Fitting a helical minibinder to a hydrophobic patch with a charged rim

This site on the helix-turn-helix type 11 domain-containing protein from Treponema phagedenis mixes aromatic rings and leucines with lysines, an arginine and acidic side chains. A binder has to cover the greasy surface while leaving the nearby charges either a partner or access to water. The starting design is a 76-residue minibinder that lays two helices against the site.

Target sequence: MNMNKKEGKVQFWRLLKIDELIRGKKYPTAKSLAKEFEVSTRTIERDIEFLRDMYNAPISYDYSKRGYKYTSDSFF

Starting binder: MPRRRISEEERERRRREAVERMLEASDGVFDRVERLLDELLGDDEEDQRIRREVMMALFDVLMRAYREMMRAIEAQ

This is the structural model for those sequences.
Amino acid sequence: MNMNKKEGKVQFWRLLKIDELIRGKKYPTAKSLAKEFEVSTRTIERDIEFLRDMYNAPISYDYSKRGYKYTSDSFF
Amino acid sequence: MPRRRISEEERERRRREAVERMLEASDGVFDRVERLLDELLGDDEEDQRIRREVMMALFDVLMRAYREMMRAIEAQ
């Protein structure tokens, strides 16, 4: 991951907010997160993959609730 | 399995507070470390590698602190 001065801090903040929403069972989507943070959906998808790859976050998509969830209660 | 000690509503409030407090704490820390690196490092490849490693280590330390706070909240 190539971090510049502002992007790293802003990404850190985004990841914390994403975790809060998923952990709180708010079932956010890439589209809803992109709108909230004023970034592209591709940026949100990269954030999700970063959480999975670097922290082994058990993020999955819930088709019934139509949004992201954790698949286990083990915290990464 | 022990019974939970606080309501889900209170847990949600504490999660939101933890995120807010981490955002506040991290803002100055990222800026100050970046400033220090600007003073100590140049633009050559070795110095850019060192910069990336330091910023990633800082990111990881802050993420670990956040994860510990969230783990404690979730156990309540």

All structures and binding effects here are computed, so however plausible they look, they are predictions and not measurements. Every mutant combines edits, which makes any explanation an inference. Target residues are labelled as such, and all others belong to the binder.

The first mutant, Arg15→Gln with Asp27→Tyr, is far less likely to bind than the start, by the model. Both positions lie on the first helix, where Arg15 rests against target Arg23, and Asp27 pairs with target Lys9 and touches target Trp13. No reliable pose emerges, so the new contacts are unknown, but a bulky ring may fit poorly where the small acid sits. The starting design stays.

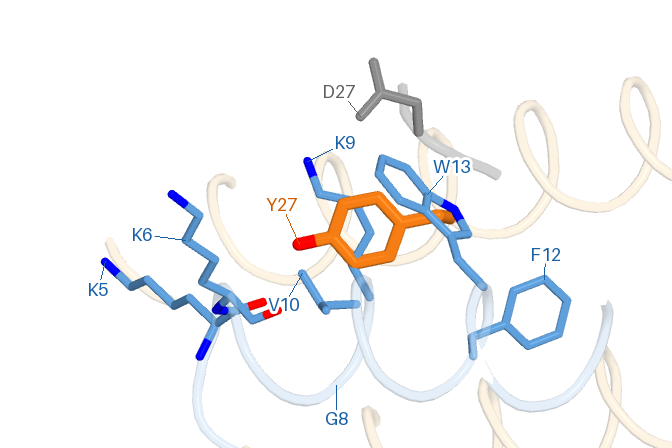
Asp27→Tyr overlaid on the earlier pose near target Lys9 and Trp13, with the old side chain gray, the new one orange and target residues blue. The close-ups each come from a single predicted structure, whose polar contacts are dashed; some don't hold up in repeat predictions, and the text doesn't count them.

With Arg16→His and Asp27→Glu, the modelled interface improves. Arg16 only leans on target Glu20, whereas histidine also hydrogen-bonds to it. Glu27 gives up the salt bridge and just grazes target Lys9, and Tyr66 loses its hydrogen bond to the backbone of target Leu16. The histidine's bond may outweigh those losses. Both edits carry forward into the best design so far.

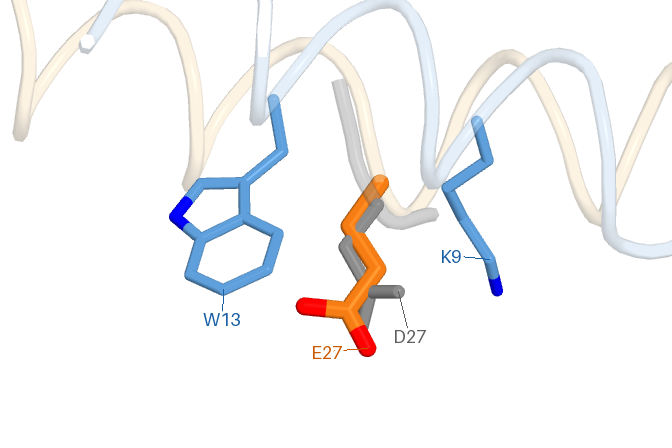
Asp27→Glu beside target Lys9 and Trp13.

Combining Leu23→Phe, Glu34→Asp and Asp60→Tyr is predicted to weaken binding greatly. Leu23 spans target Trp13 and Leu16, but phenylalanine reaches only the tryptophan. Asp34 still touches target Lys5. On the second helix, position 60 trades a hydrogen bond with target Tyr55 for packing against target Met54, perhaps a poor exchange, since a carboxylate is a good partner for a tyrosine hydroxyl. The edits are dropped.

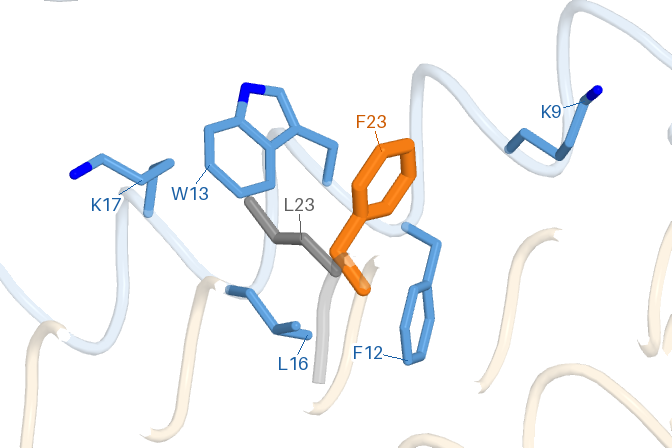
Leu23→Phe among target Phe12, Trp13, Leu16 and Lys17.

Leu62→Lys with Glu74→His makes the design much less likely to bind, by the model, and is discarded. Leu62 normally lies against target Phe12, and Glu74, near the binder's end, against target Arg23 and Phe75. The mutant cannot be placed with confidence. One plausible cost is stripping water from a charged lysine in a hydrophobic contact.

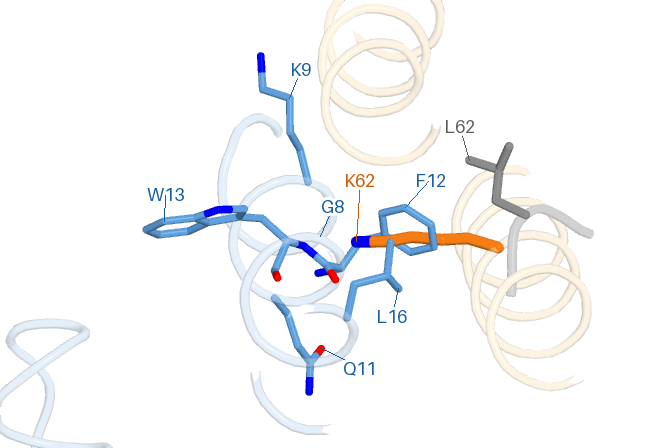
Leu62→Lys overlaid on the earlier pose near target Phe12 and Leu16.

After Tyr66→Leu and Met70→Gln, the modelled interface deteriorates sharply, leaving no dependable pose. Tyr66 does two jobs, covering target Leu16 and Asp19 while hydrogen-bonding to that aspartate, and a leucine side chain can only pack. Glutamine also makes position 70 more polar where methionine lies along target Arg23. Neither edit is kept.

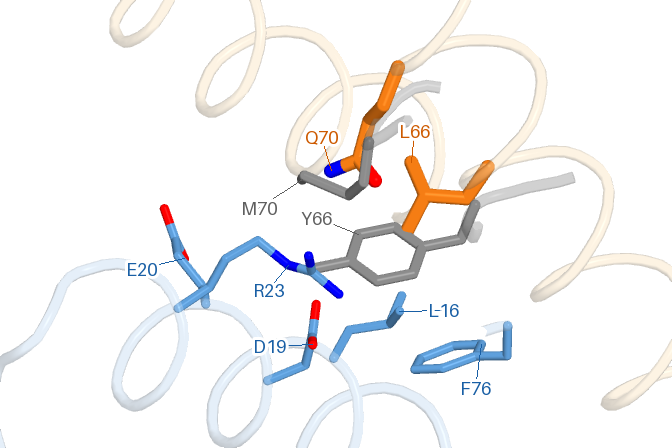
Tyr66→Leu and Met70→Gln with target Leu16, Asp19 and Arg23.

The mutant carrying Glu12→Gln, Asp60→Ile and Glu74→Met is predicted to weaken binding substantially. The salt bridge from Glu12 to target Lys26 fades to a glancing touch, Ile60 brushes target Met54 instead of bonding to target Tyr55, and Met74 finds no lasting partner. Binder Glu20 gains a salt bridge to target Lys17, apparently too little to repay the loss of the acids. This mutant is set aside.

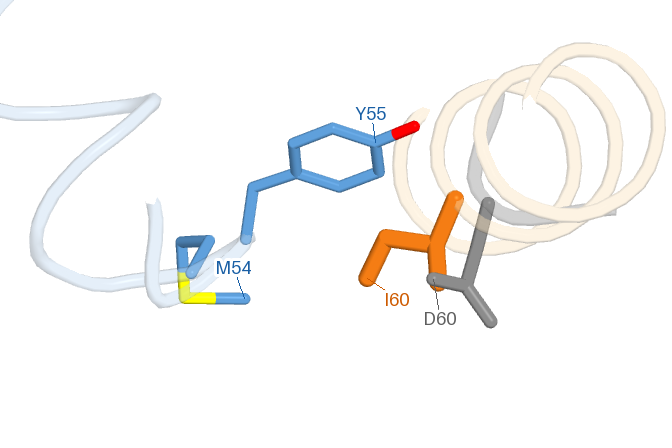
Asp60→Ile next to target Met54 and Tyr55.

Glu12→Asp, Met22→Pro and Phe30→His together leave the design far less likely to bind, by the model. There is no trustworthy pose, but the original contacts suggest reasons. Met22 covers target Phe12 and Leu16, and proline there could distort the helix. Histidine is more polar than Phe30, which meets target Lys9 and Phe12, and Asp12 has less reach toward target Lys26. None is retained.

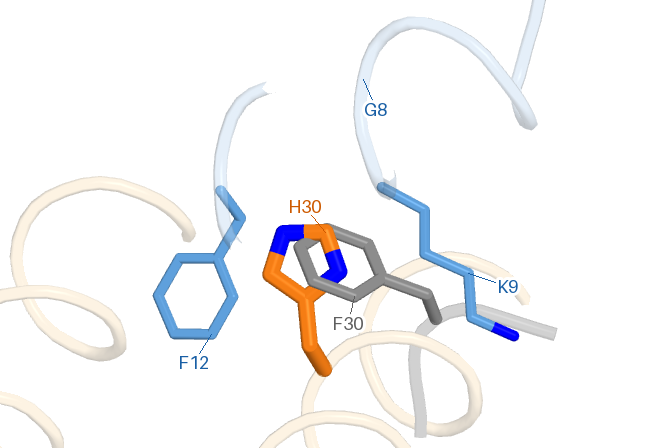
Phe30→His near target Gly8, Lys9 and Phe12.

With Leu62→Met and Glu74→Tyr, the modelled interface deteriorates severely, and both are dropped. Met62 still meets target Phe12, while Tyr74 keeps target Arg23 but loses target Phe75. Packing also disappears between His16 and target Glu20, Met22 and target Phe12, and Met63 and target Leu16, suggesting that the fit loosens well beyond the edited positions.

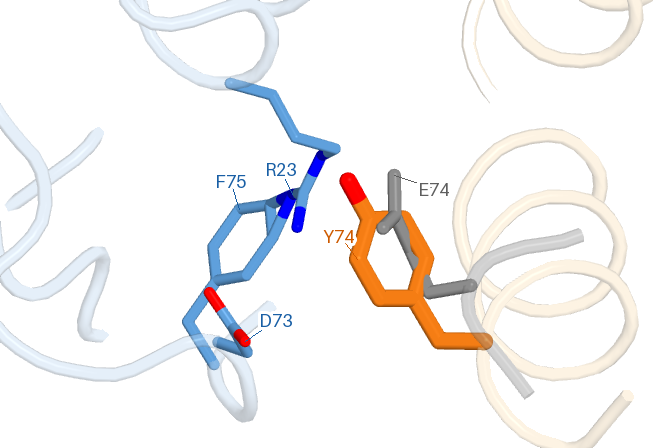
Glu74→Tyr with target Arg23, Asp73 and Phe75.

The binder edits Glu20→Gln and Arg67→Lys leave predicted binding about the same. Position 20 has no persistent target contact in either form, and lysine, long and positive like arginine, still rests on target Phe76. Met63 slips off target Leu16 without an evident net cost. The best design so far is unchanged.

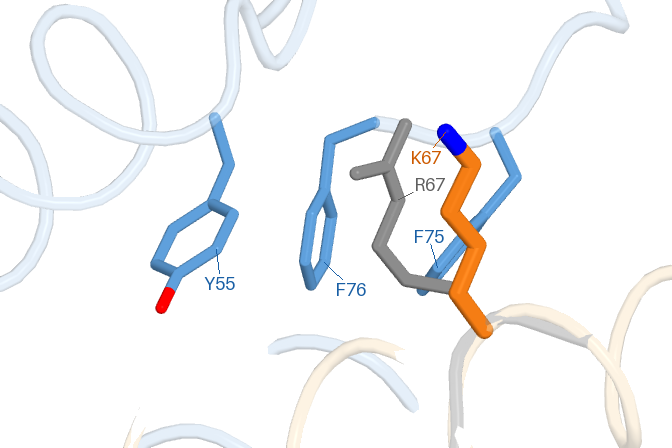
Arg67→Lys beside target Tyr55, Phe75 and Phe76.

Phe30→Met, Asp60→Pro and Glu74→Ala are predicted to weaken binding drastically, with no credible pose. Proline cannot reproduce the hydrogen bond to target Tyr55 and may bend the second helix. The other edits remove the ring against target Lys9 and Phe12 and the reach toward target Arg23 and Phe75. All are discarded.

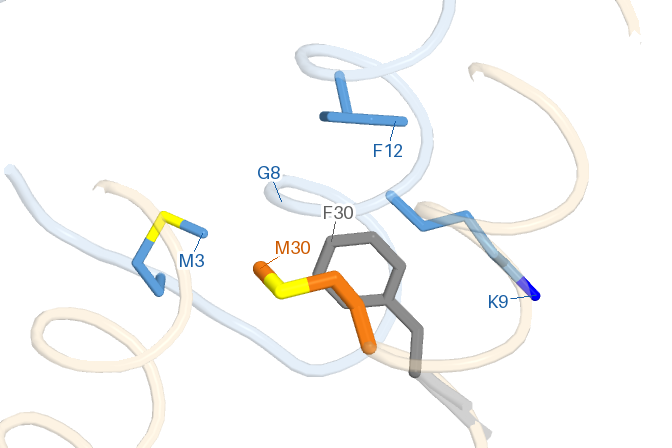
Phe30→Met overlaid on the earlier pose near target Met3, Lys9 and Phe12.

A mutant with Arg15→Leu, Leu23→Ile and Met55→Arg is about as likely to bind as the best design so far, by the model. Leu15 keeps the contact with target Arg23, and Ile23 holds target Trp13 while swapping target Leu16 for Lys17. Arg55 reaches target Met3, Asn4 and Lys5, where methionine has no stable contact. Val19 also gains target Leu16, and Glu74 forms a salt bridge with target Arg23. The contacts do not explain why these additions bring no benefit, and the edits are not kept.

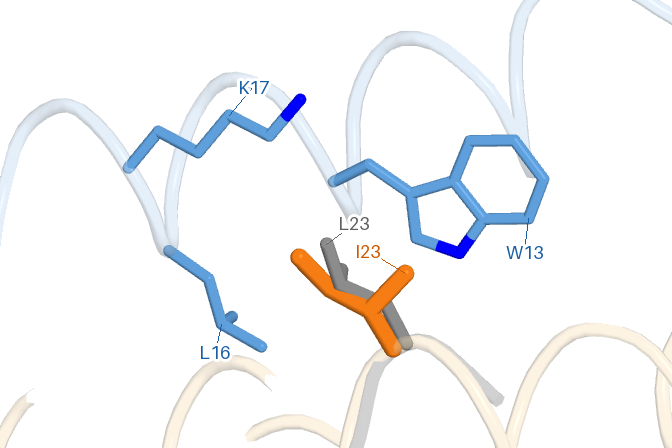
Leu23→Ile against target Trp13, Leu16 and Lys17.

Ser26→Gly plus Leu62→Phe is predicted to weaken binding. Both original residues touch target Phe12, and the larger Phe62 still does, but glycine loses the contact and tends to destabilize helices. Leu23 shifts from target Leu16 to target Phe12, Met56 picks up target Met54, and Asp60 loses its bond to target Tyr55. The helices may be settling differently around the target ring. The pair is dropped.

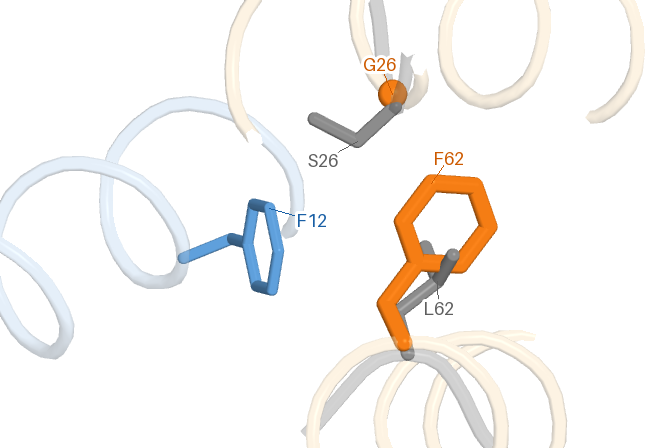
Leu62→Phe and Ser26→Gly around target Phe12.

With Leu23→Ile, Arg67→Leu and Glu74→Asp, the modelled interface improves. Leu67 touches target Tyr55 as well as target Phe76, a sensible setting for a hydrophobic side chain. Asp74 leaves target Phe75 but forms a salt bridge with target Arg23. Nearby, Arg71 now lies against target Phe76 and hydrogen-bonds to its backbone, and Tyr66 regains its bond to the backbone of target Leu16. Ile23 retains only target Trp13, so the gain plausibly comes from the second helix. This becomes the best design so far.

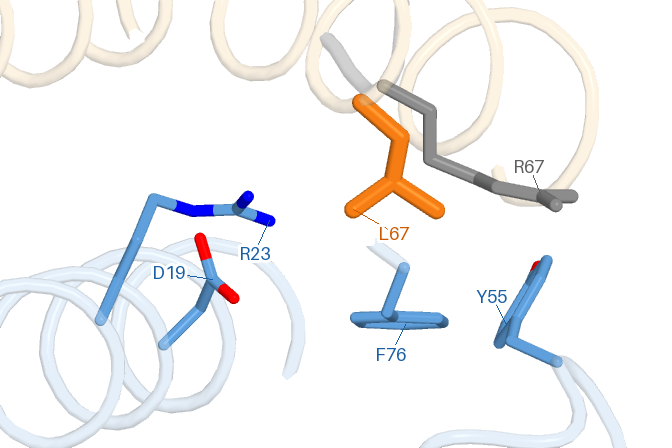
Arg67→Leu with target Asp19, Arg23, Tyr55 and Phe76.

Adding Asp38→Glu, Asp60→Tyr and Leu67→Val makes that design much less likely to bind, by the model. Glu38 preserves the salt bridge to target Lys5, which points suspicion at the other edits. Tyr60 again exchanges the bond to target Tyr55 for contact with target Met54, and the shorter Val67 reaches only target Phe76. Both positions thus let go of the same tyrosine, and the edits are discarded.

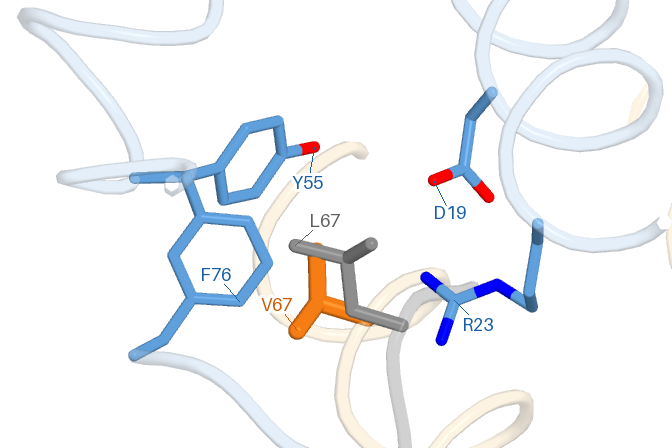
Leu67→Val near target Tyr55 and Phe76.

Under Glu27→Phe, Tyr66→Phe and Leu67→Arg, the modelled interface deteriorates. Glu27 by now rests on target Trp13, as does its replacement. Phe66 keeps its packing but, lacking the hydroxyl, loses the hydrogen bonds to target Asp19 and the target Leu16 backbone. Arg67 misses target Tyr55, Arg71 releases target Phe76, and Met63 moves from target Leu16 to Phe76. Extra packing by Val19 and Ile23 seems not to compensate, and nothing carries forward.

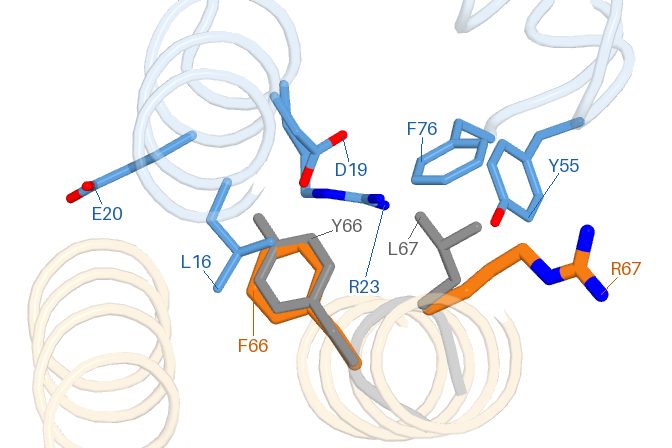
Tyr66→Phe and Leu67→Arg among target Leu16, Asp19, Tyr55 and Phe76.

Met22→Tyr with Asp38→Glu has little effect on predicted binding. Tyrosine covers target Phe12 and Leu16 as methionine does, and the longer acid still pairs with target Lys5. Ile23 gains target Lys17, while Arg51 comes close to the like charge of target Lys5, and these effects may cancel. The best design so far stands.

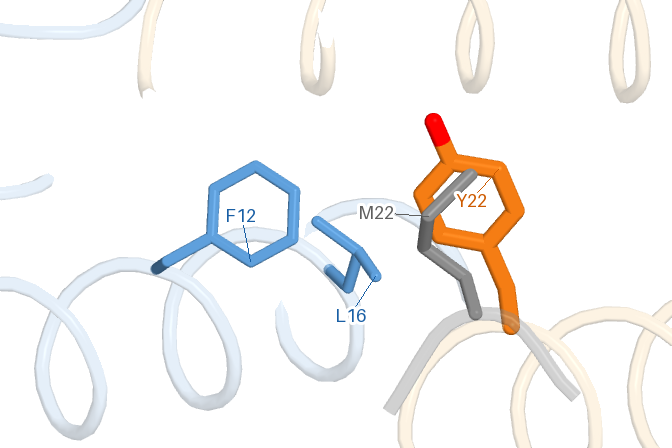
Met22→Tyr beside target Phe12 and Leu16.

Phe30→Trp and Asp31→Tyr leave the design roughly as likely to bind, by the model. Trp30 stays on target Lys9 but touches target Gly8 in place of target Phe12. Tyr31 loses the salt bridge to target Lys9 and has no steady partner. Either that bridge matters little or the larger ring at position 30 offsets its loss. Neither edit is adopted.

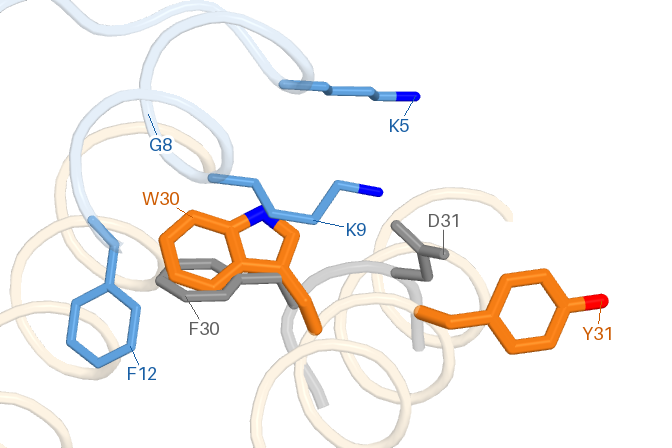
Phe30→Trp and Asp31→Tyr with target Lys5, Gly8, Lys9 and Phe12.

The best design overall therefore carries Arg16→His, Leu23→Ile, Asp27→Glu, Arg67→Leu and Glu74→Asp. By the model, it is far more likely to bind than the start, and its interface is predicted with confidence.

Final binder: MPRRRISEEERERRRHEAVERMIEASEGVFDRVERLLDELLGDDEEDQRIRREVMMALFDVLMRAYLEMMRAIDAQ

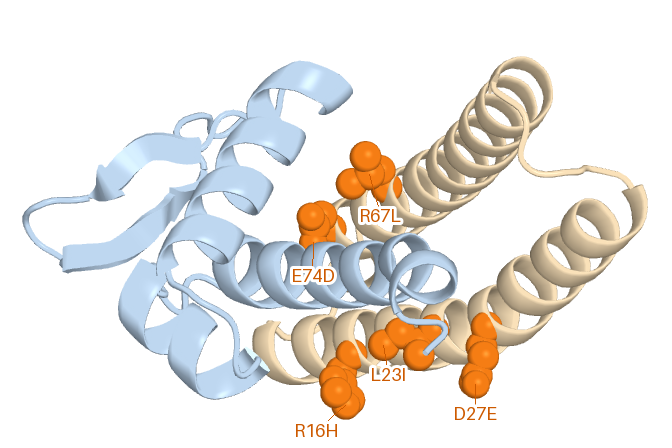
The final complex, with the target pale blue, the binder pale orange and side chains that differ from the start as orange spheres.

For this target, the predictions favor a hydrophobic center, with Met22, Ile23, Phe30, Phe59, Leu62 and Met63 covering target Phe12, Trp13, Leu15 and Leu16. Tyrosine at 22 and tryptophan at 30 appear tolerated, whereas every mutant replacing Leu62 fares worse. Beside that center, they favor Asp60 bonding to target Tyr55, Tyr66 offering both ring and hydroxyl to target Leu16 and Asp19, and a leucine at 67 that spans target Tyr55 and Phe76.

At the rim, the favored design places acids at 12, 38 and 74 opposite target Lys26, Lys5 and Arg23, respectively, and a hydrogen-bonding histidine at 16 against target Glu20. Although no edit is tested alone, the predictions argue against proline within either helix, glycine at 26, charged or more polar replacements for the hydrophobic residues around target Phe12, and giving up the hydrogen bonds of Asp60 or Tyr66 for packing alone.